The starting design is a 77-residue minibinder that lays its second and third helices against the target, an IMS import disulfide relay-system CHCH-CHCH-like Cx9C domain-containing protein from Chlorellaceae.

Target sequence: MWPFKGEKPLTEEQQARLRRKCGLMVVTLRNCLAANKTRPGTCNNLDTQVVHCYAEVLDPALAAAHEDCFTKAVNSRRDPPYTACQGQAQAMRSALAKRKLYPFADR

Starting design: SPLKKLEKKYKKYKKEAKKAKKKELLGLAKQIAALKKEMRELYAAAEQAGGMEKVMEKLEDLYQESDQLWQEVKKMQ

The two are predicted to dock like this:
């Protein structure tokens, strides 16, 4: 399912790390989406958390950039902090989409 | 039991969130994030062990509640 031309397939080690590190978070996102089909955006925070969790395994530099931005936003008390760092979040989403891992809607 | 220990921490942090002062919110958010990480680790261990479906289901519910609490605490900041 994951392998396609143009991107390296996930190794068994990477798949195992994603399951161990992010598995419960993925289940939680799926449950959120199922419960909130009529409320767009309700699960966006959890979606970003899963994106970050996957990026920590697959593109740690992008995950670190997002975490640094988010920490600065929280510390500066910019309002609202949960919408901050959209550029860094989009970079992570794009990296996951190249691997056919994002969006999570078909999971 | 490891699950009972995590449930106890959740109840403690939920009580603290109700009466937390602004200066306490960052520390509380970090504690809840650490609790969420412990839940993910226990879930993975339970999945590896097999036969732990009831524990895993309870962790799913508890994690959802902990994530909601985490988001609430972050919004209070």
């Amino acid at each position: 399912m994951w392998p396609f031309k143009g991107e390296k397939p996930l190794t068994e080690e990477q798949q195992a790390r994603l399951r161990r590190k992010c598995g419960l978070m993925v289940v939680t996102l799926r449950n959120c989406l199922a419960a909130n089909k009529t409320r767009p955006g309700t699960c966006n925070n959890l979606d970003t958390q899963v994106v970050h969790c996957y990026a920590e395994v697959l593109d740690p530099a992008l995950a670190a950039a997002h975490e640094d931005c988010f920490t600065k936003a929280v510390n500066s008390r910019r309002d609202p902090p949960y919408t901050a760092c959209q550029g860094q979040a989009q970079a992570m989403r794009s990296a996951l989409a190249k691997r056919k891992l994002y969006p999570f809607a078909d999971r | 039991s490891p699950l009972k220990k995590l449930e106890k921490k959740y109840k403690k942090y939920k009580k603290e969130a109700k009466k937390a002062k602004k200066k306490e919110l960052l520390g509380l958010a970090k504690q809840i994030a650490a609790l969420k990480k412990e839940m993910r680790e226990l879930y993975a261990a339970a999945e590896q062990a097999g036969g732990m479906e009831k524990v895993m289901e309870k962790l799913e519910d508890l994690y959802q509640e902990s994530d909601q609490l985490w988001q609430e605490v972050k919004k209070m900041q």

Binder R40, Y43, E60 and Y63 surround target L24, binder K36 and D67 hydrogen-bond to target Q49, and the end of helix 3 reaches target F70 and Y82. All structures and outcomes here come from computation, with nothing measured experimentally. Each trial edits the best binder so far, called the reference.

What happens with A to S at position 44, E to D at 47 and E to D at 60? A44 rests on target R20, E47 grazes target R19, and E60 lies against target L24 and V27.

Predicted binding is greatly reduced. S44 keeps its contact, D47 forms a salt bridge with target R19, and D60 hydrogen-bonds to target T28 and N31. Binder R40 loses a hydrogen bond, but the contacts do not explain so large a drop.

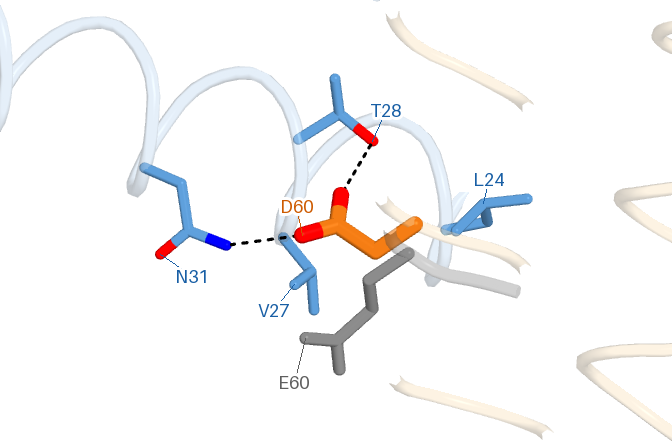
E to D at position 60 near target L24, V27, T28 and N31, with the old side chain gray, the new one orange and target residues blue. In every panel, a dashed line is a polar contact in that particular model; only those that persist from model to model count as bonds in the text.

How do K to S at position 23, E to D at 47 and Q to Y at 64 fare? K23 has no steady partner, while E47 and Q64 only brush target R19 and T28, respectively.

The modelled interface improves, and this becomes the reference. S23 grazes target R77, D47 pairs with target R19, and Y64 covers target T28 and L46. The salt bridge and the broader ring may both contribute.

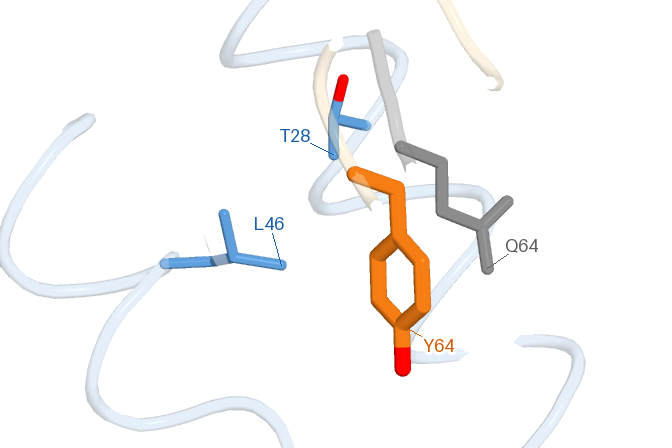
Q to Y at position 64, beside target T28 and L46.

What follows from Y to K at position 43 and D to K at 47? On helix 2, Y43 lies over target G23 and L24, and D47 pairs with target R19.

The variant is predicted to bind far worse and cannot be reliably placed. The lysines probably sacrifice nonpolar packing and bring positive charge toward an already positive target helix.

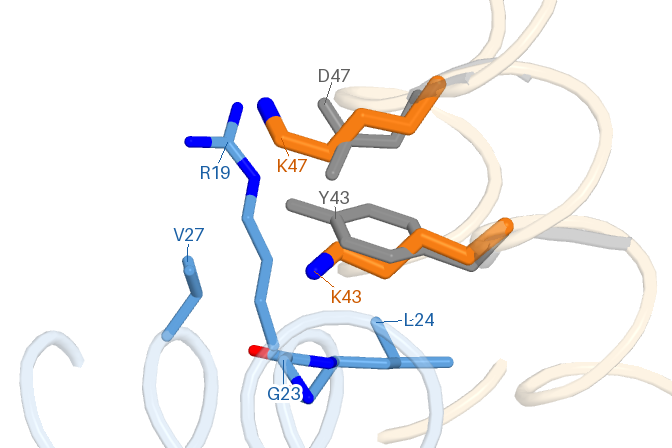
Lysines at positions 43 and 47, overlaid on the reference pose near target R19, G23 and L24.

What about D to A at position 47 with Y to L at 63? D47 bridges to target R19, and Y63 on helix 3 contacts target L24, M25 and T28.

These edits are expected to hurt badly, and the binding arrangement becomes uncertain. Losing the charge pair, the ring's packing or both could be responsible.

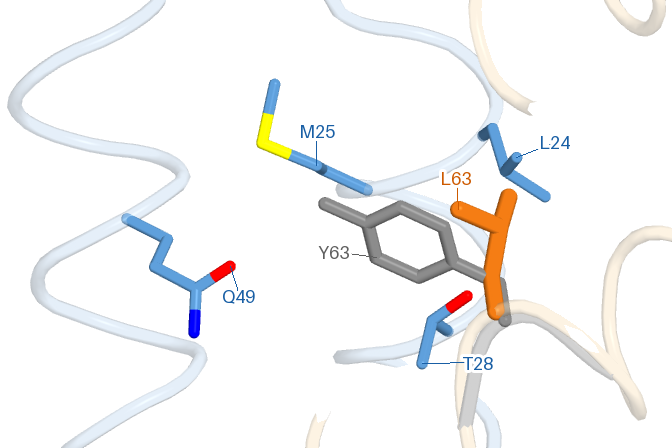
Y to L at position 63, overlaid on the reference pose near target L24, M25 and T28.

How does the design respond to Y to K at position 43 and Y to Q at 64? Y43 covers target G23 and L24, and Y64 covers target T28 and L46.

The modelled interface deteriorates sharply, leaving no dependable placement. Flexible polar side chains likely cover these patches less well than rings.

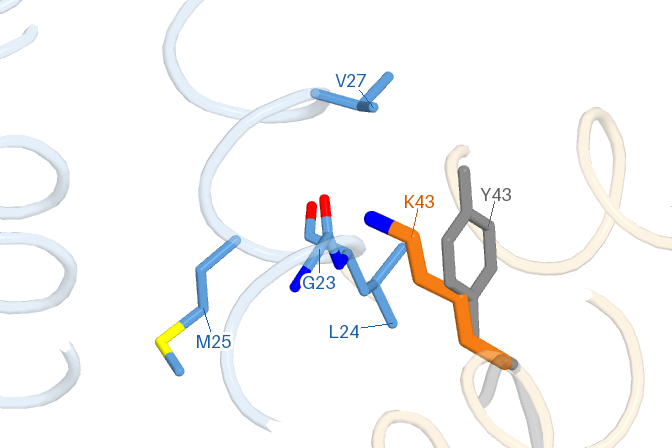
Y to K at position 43, overlaid on the reference pose near target G23 and L24.

What comes of A to I at position 44 and Q to R at 77? A44 meets target R20, and the terminal Q77 grazes target V74 and R77.

The pair is predicted to be very damaging. I44 still meets target R20, and the new arginine hydrogen-bonds to the backbone of target R77. Binder Y43 loses target G23, suggesting that bulky isoleucine disturbs its neighbor, though neither edit is isolated.

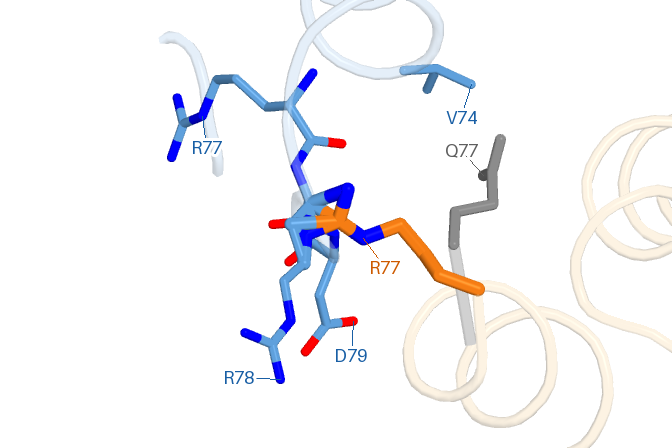
Q to R at binder position 77, near target V74, R77, R78 and D79.

Does anything change with L to W at position 26 and Y to L at 64? L26 skims target V74 and N75, while Y64 rests on target T28 and L46.

Predicted binding is about unchanged, so the reference stays. W26 finds no steady partner, and L64 retains target T28. A smaller nonpolar side chain may suffice at 64.

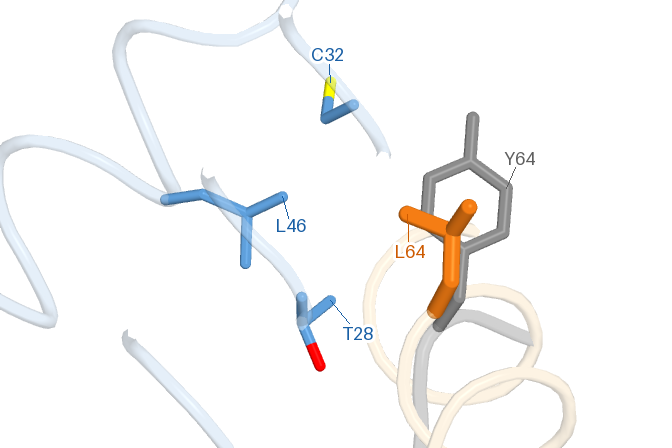
Y to L at position 64, beside target T28, C32 and L46.

What do K to M at position 36 and E to D at 60 do? K36 hydrogen-bonds to target Q49, and E60 leans on target L24 and V27.

Predicted binding is improved, and both edits carry forward. M36 only brushes target Q49, while D60 keeps target V27 and hydrogen-bonds to target T28 and N31. Target L46 passes from binder Y64 to Y63. The shorter acid seems to fit these polar partners, though methionine may contribute. With both aspartates now accepted, suspicion for the first trial falls on S44.

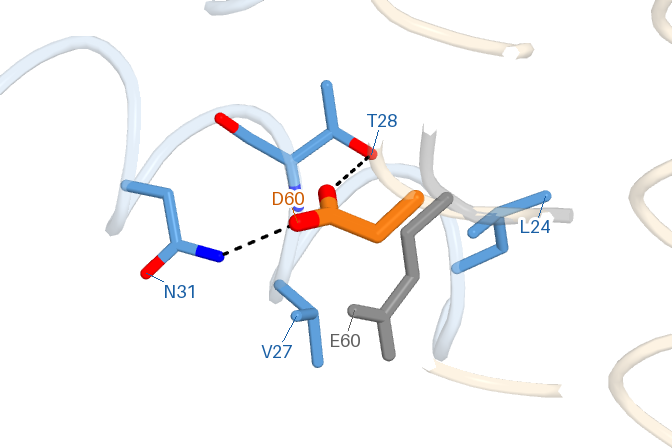
E to D at position 60, among target L24, V27, T28 and N31.

How about Y to F at position 64 and D to L at 67? Y64 now touches target T28 and C32, while D67 hydrogen-bonds to target N45 and Q49 and contacts target L46.

This variant is predicted to bind much worse. F64 keeps its partners, but L67 merely presses against target L46 and Q49, and binder Y63 also loses its hydrogen bond to that glutamine. The broken polar network is the likelier cause.

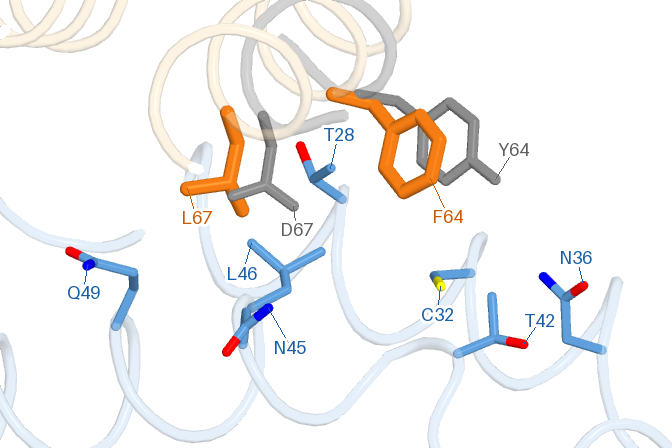
Y to F at position 64 and D to L at 67, near target T28, C32, N45 and Q49.

What results from Y to L at position 43 and A to D at 44? Y43 sits on target G23 and L24, and A44 on target R20.

Predicted binding is strongly reduced, with no trustworthy model of the complex. Leucine may cover the surface at the glycine less well than a flat ring, but the aspartate could also matter.

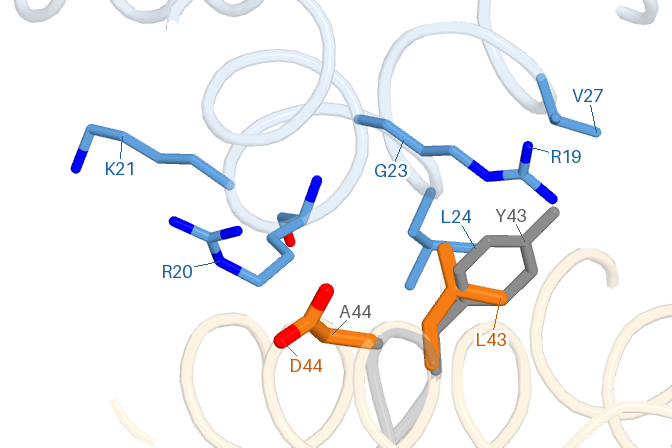
Y to L at position 43 and A to D at 44, overlaid on the reference pose near target R20, G23 and L24.

And Y to I at position 43 with K to I at 75? Y43 contacts target G23 and L24, whereas K75 now has no steady partner.

The edits are predicted to be highly damaging, and the binder's placement is unresolved. Since K75 has little contact to lose, removing the ring is the more plausible cause.

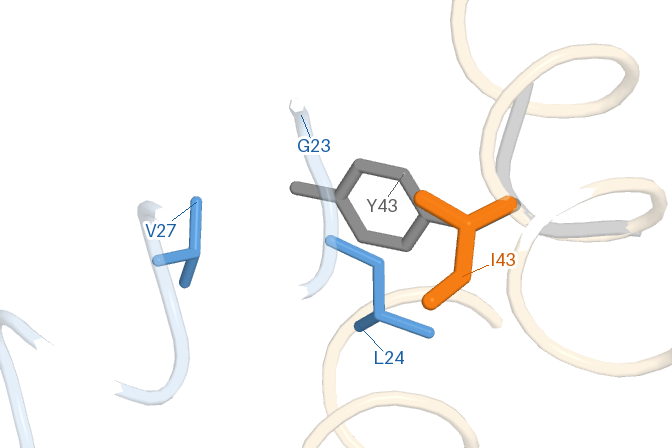
Y to I at position 43, overlaid on the reference pose near target G23, L24 and V27.

Where do L to W at position 26, D to N at 67 and K to R at 74 lead? L26 grazes target V74 and N75, D67 engages target N45, L46 and Q49, and K74 brushes target F70, V74 and Y82.

The set is predicted to be tolerated but is not kept. W26 rests on target V74, R74 skims target F70 and P80, and N67 preserves the aspartate's contacts. Hydrogen bonding therefore seems more important than charge at 67.

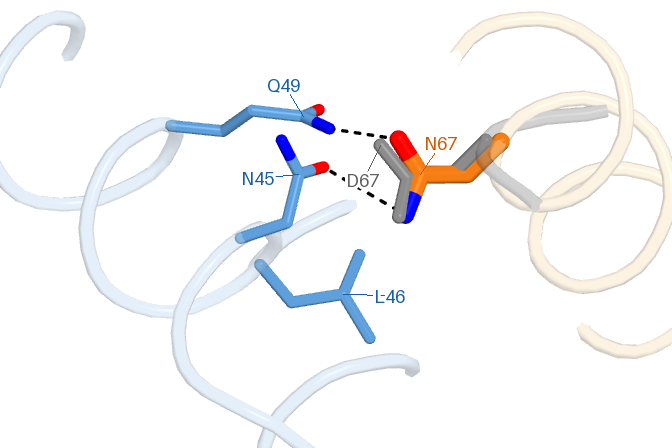
D to N at position 67, beside target N45, L46 and Q49.

What is the effect of A to L at position 29 and Y to F at 43? A29 makes no steady contact, and Y43 covers target G23 and L24.

The pair is predicted to be advantageous and enters the reference. F43 keeps the same partners, and L29 grazes target V74. Binder L26 and W70 now settle against that valine, with W70 also reaching target P81. This fuller nonpolar cluster may explain the gain.

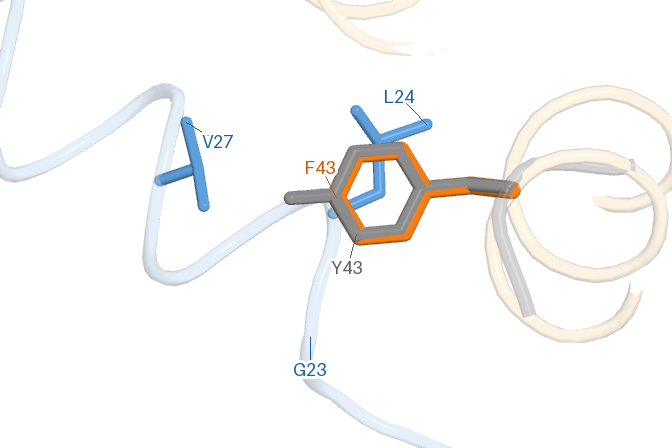
Y to F at position 43, beside target G23, L24 and V27.

How does F to Y at position 43 fare with A to D at 44? F43 lies on target G23 and L24, and A44 on target R20.

Predicted binding is essentially unchanged, and the reference stands. Y43 keeps the ring's contacts, while D44 adds a salt bridge to target R20. Aspartate can apparently fit here, which implicates L43 in the earlier pairing.

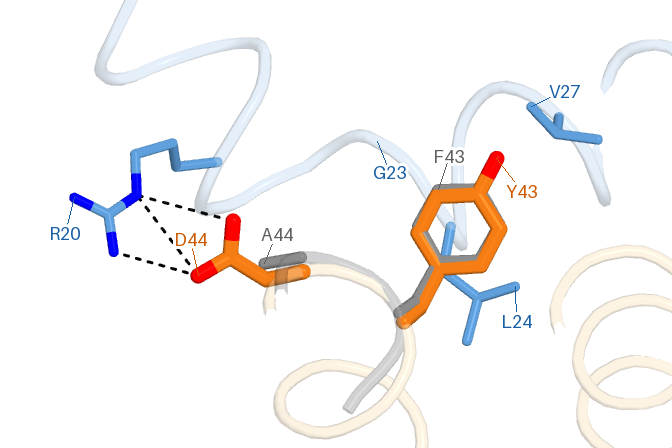
F to Y at position 43 and A to D at 44, near target R20, G23 and L24.

What happens with L to Y at position 26 and Y to R at 63? L26 contacts target V74, while Y63 nestles among target L24, M25, T28 and L46 and hydrogen-bonds to target Q49.

The modelled interface deteriorates severely, and no reliable arrangement emerges. Arginine probably suits this largely nonpolar site poorly, although Y26 may share the blame.

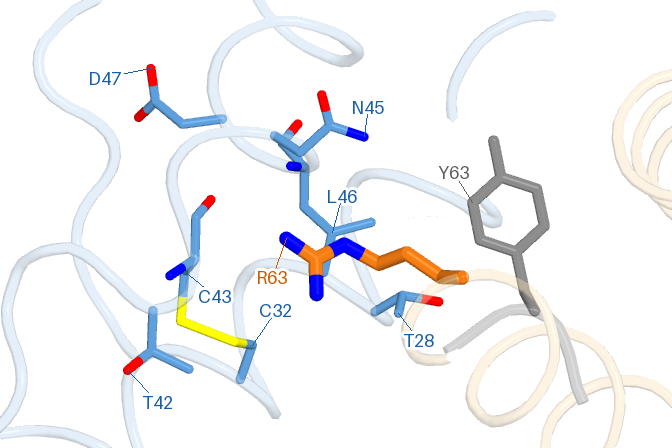
Y to R at position 63, overlaid on the reference pose near target T28, C32 and L46.

What about K to Q at position 30 and W to F at 70? K30 brushes target N75, and W70 spans target F70, V74 and P81.

The edits are expected to hurt. Q30 has no steady partner, the new phenylalanine reaches only target F70, and binder L26 loses target V74. The smaller ring likely loosens the cluster, despite new contacts from binder Q71 to target N45 and Y82.

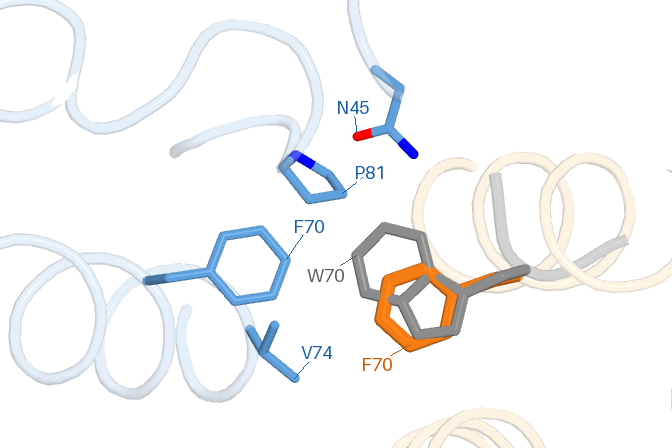
W to F at binder position 70, near target F70, V74 and P81.

The best design carries S23, L29, M36, F43, D47, D60 and Y64, and is predicted to bind far better than the start, with a confidently modelled interface.

Final design: SPLKKLEKKYKKYKKEAKKAKKSELLGLLKQIAALMKEMRELFAAADQAGGMEKVMEKLDDLYYESDQLWQEVKKMQ

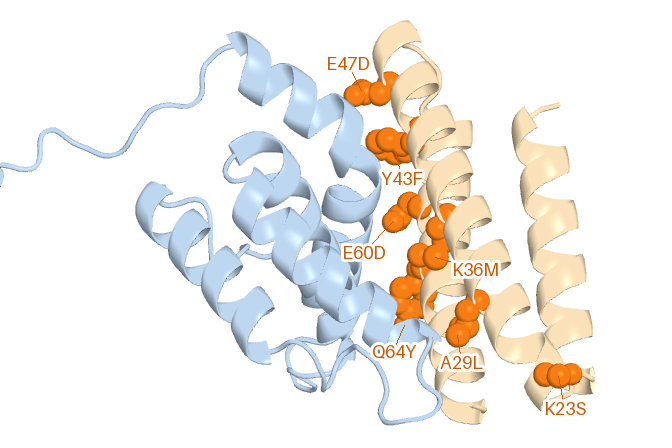
The final complex, with the target pale blue, the binder pale orange and side chains that differ from the start as orange spheres.

Although edits are only tried in combination, the predictions favor three aromatic anchors on the binder: phenylalanine or tyrosine at 43 over target G23 and L24, tyrosine at 63 among target L24, M25, T28 and L46, and tryptophan at 70 against target F70, V74 and P81. Around these, they favor aspartate at 47 for target R19, aspartate at 60 for target T28 and N31, and aspartate or asparagine at 67 for target N45 and Q49. Tyrosine or leucine suits 64, and leucines at 26 and 29 suit target V74. The predictions argue against removing or shrinking the anchor rings, placing positive charge at 43, 47 or 63, making 67 nonpolar and, more tentatively, putting serine or isoleucine at 44.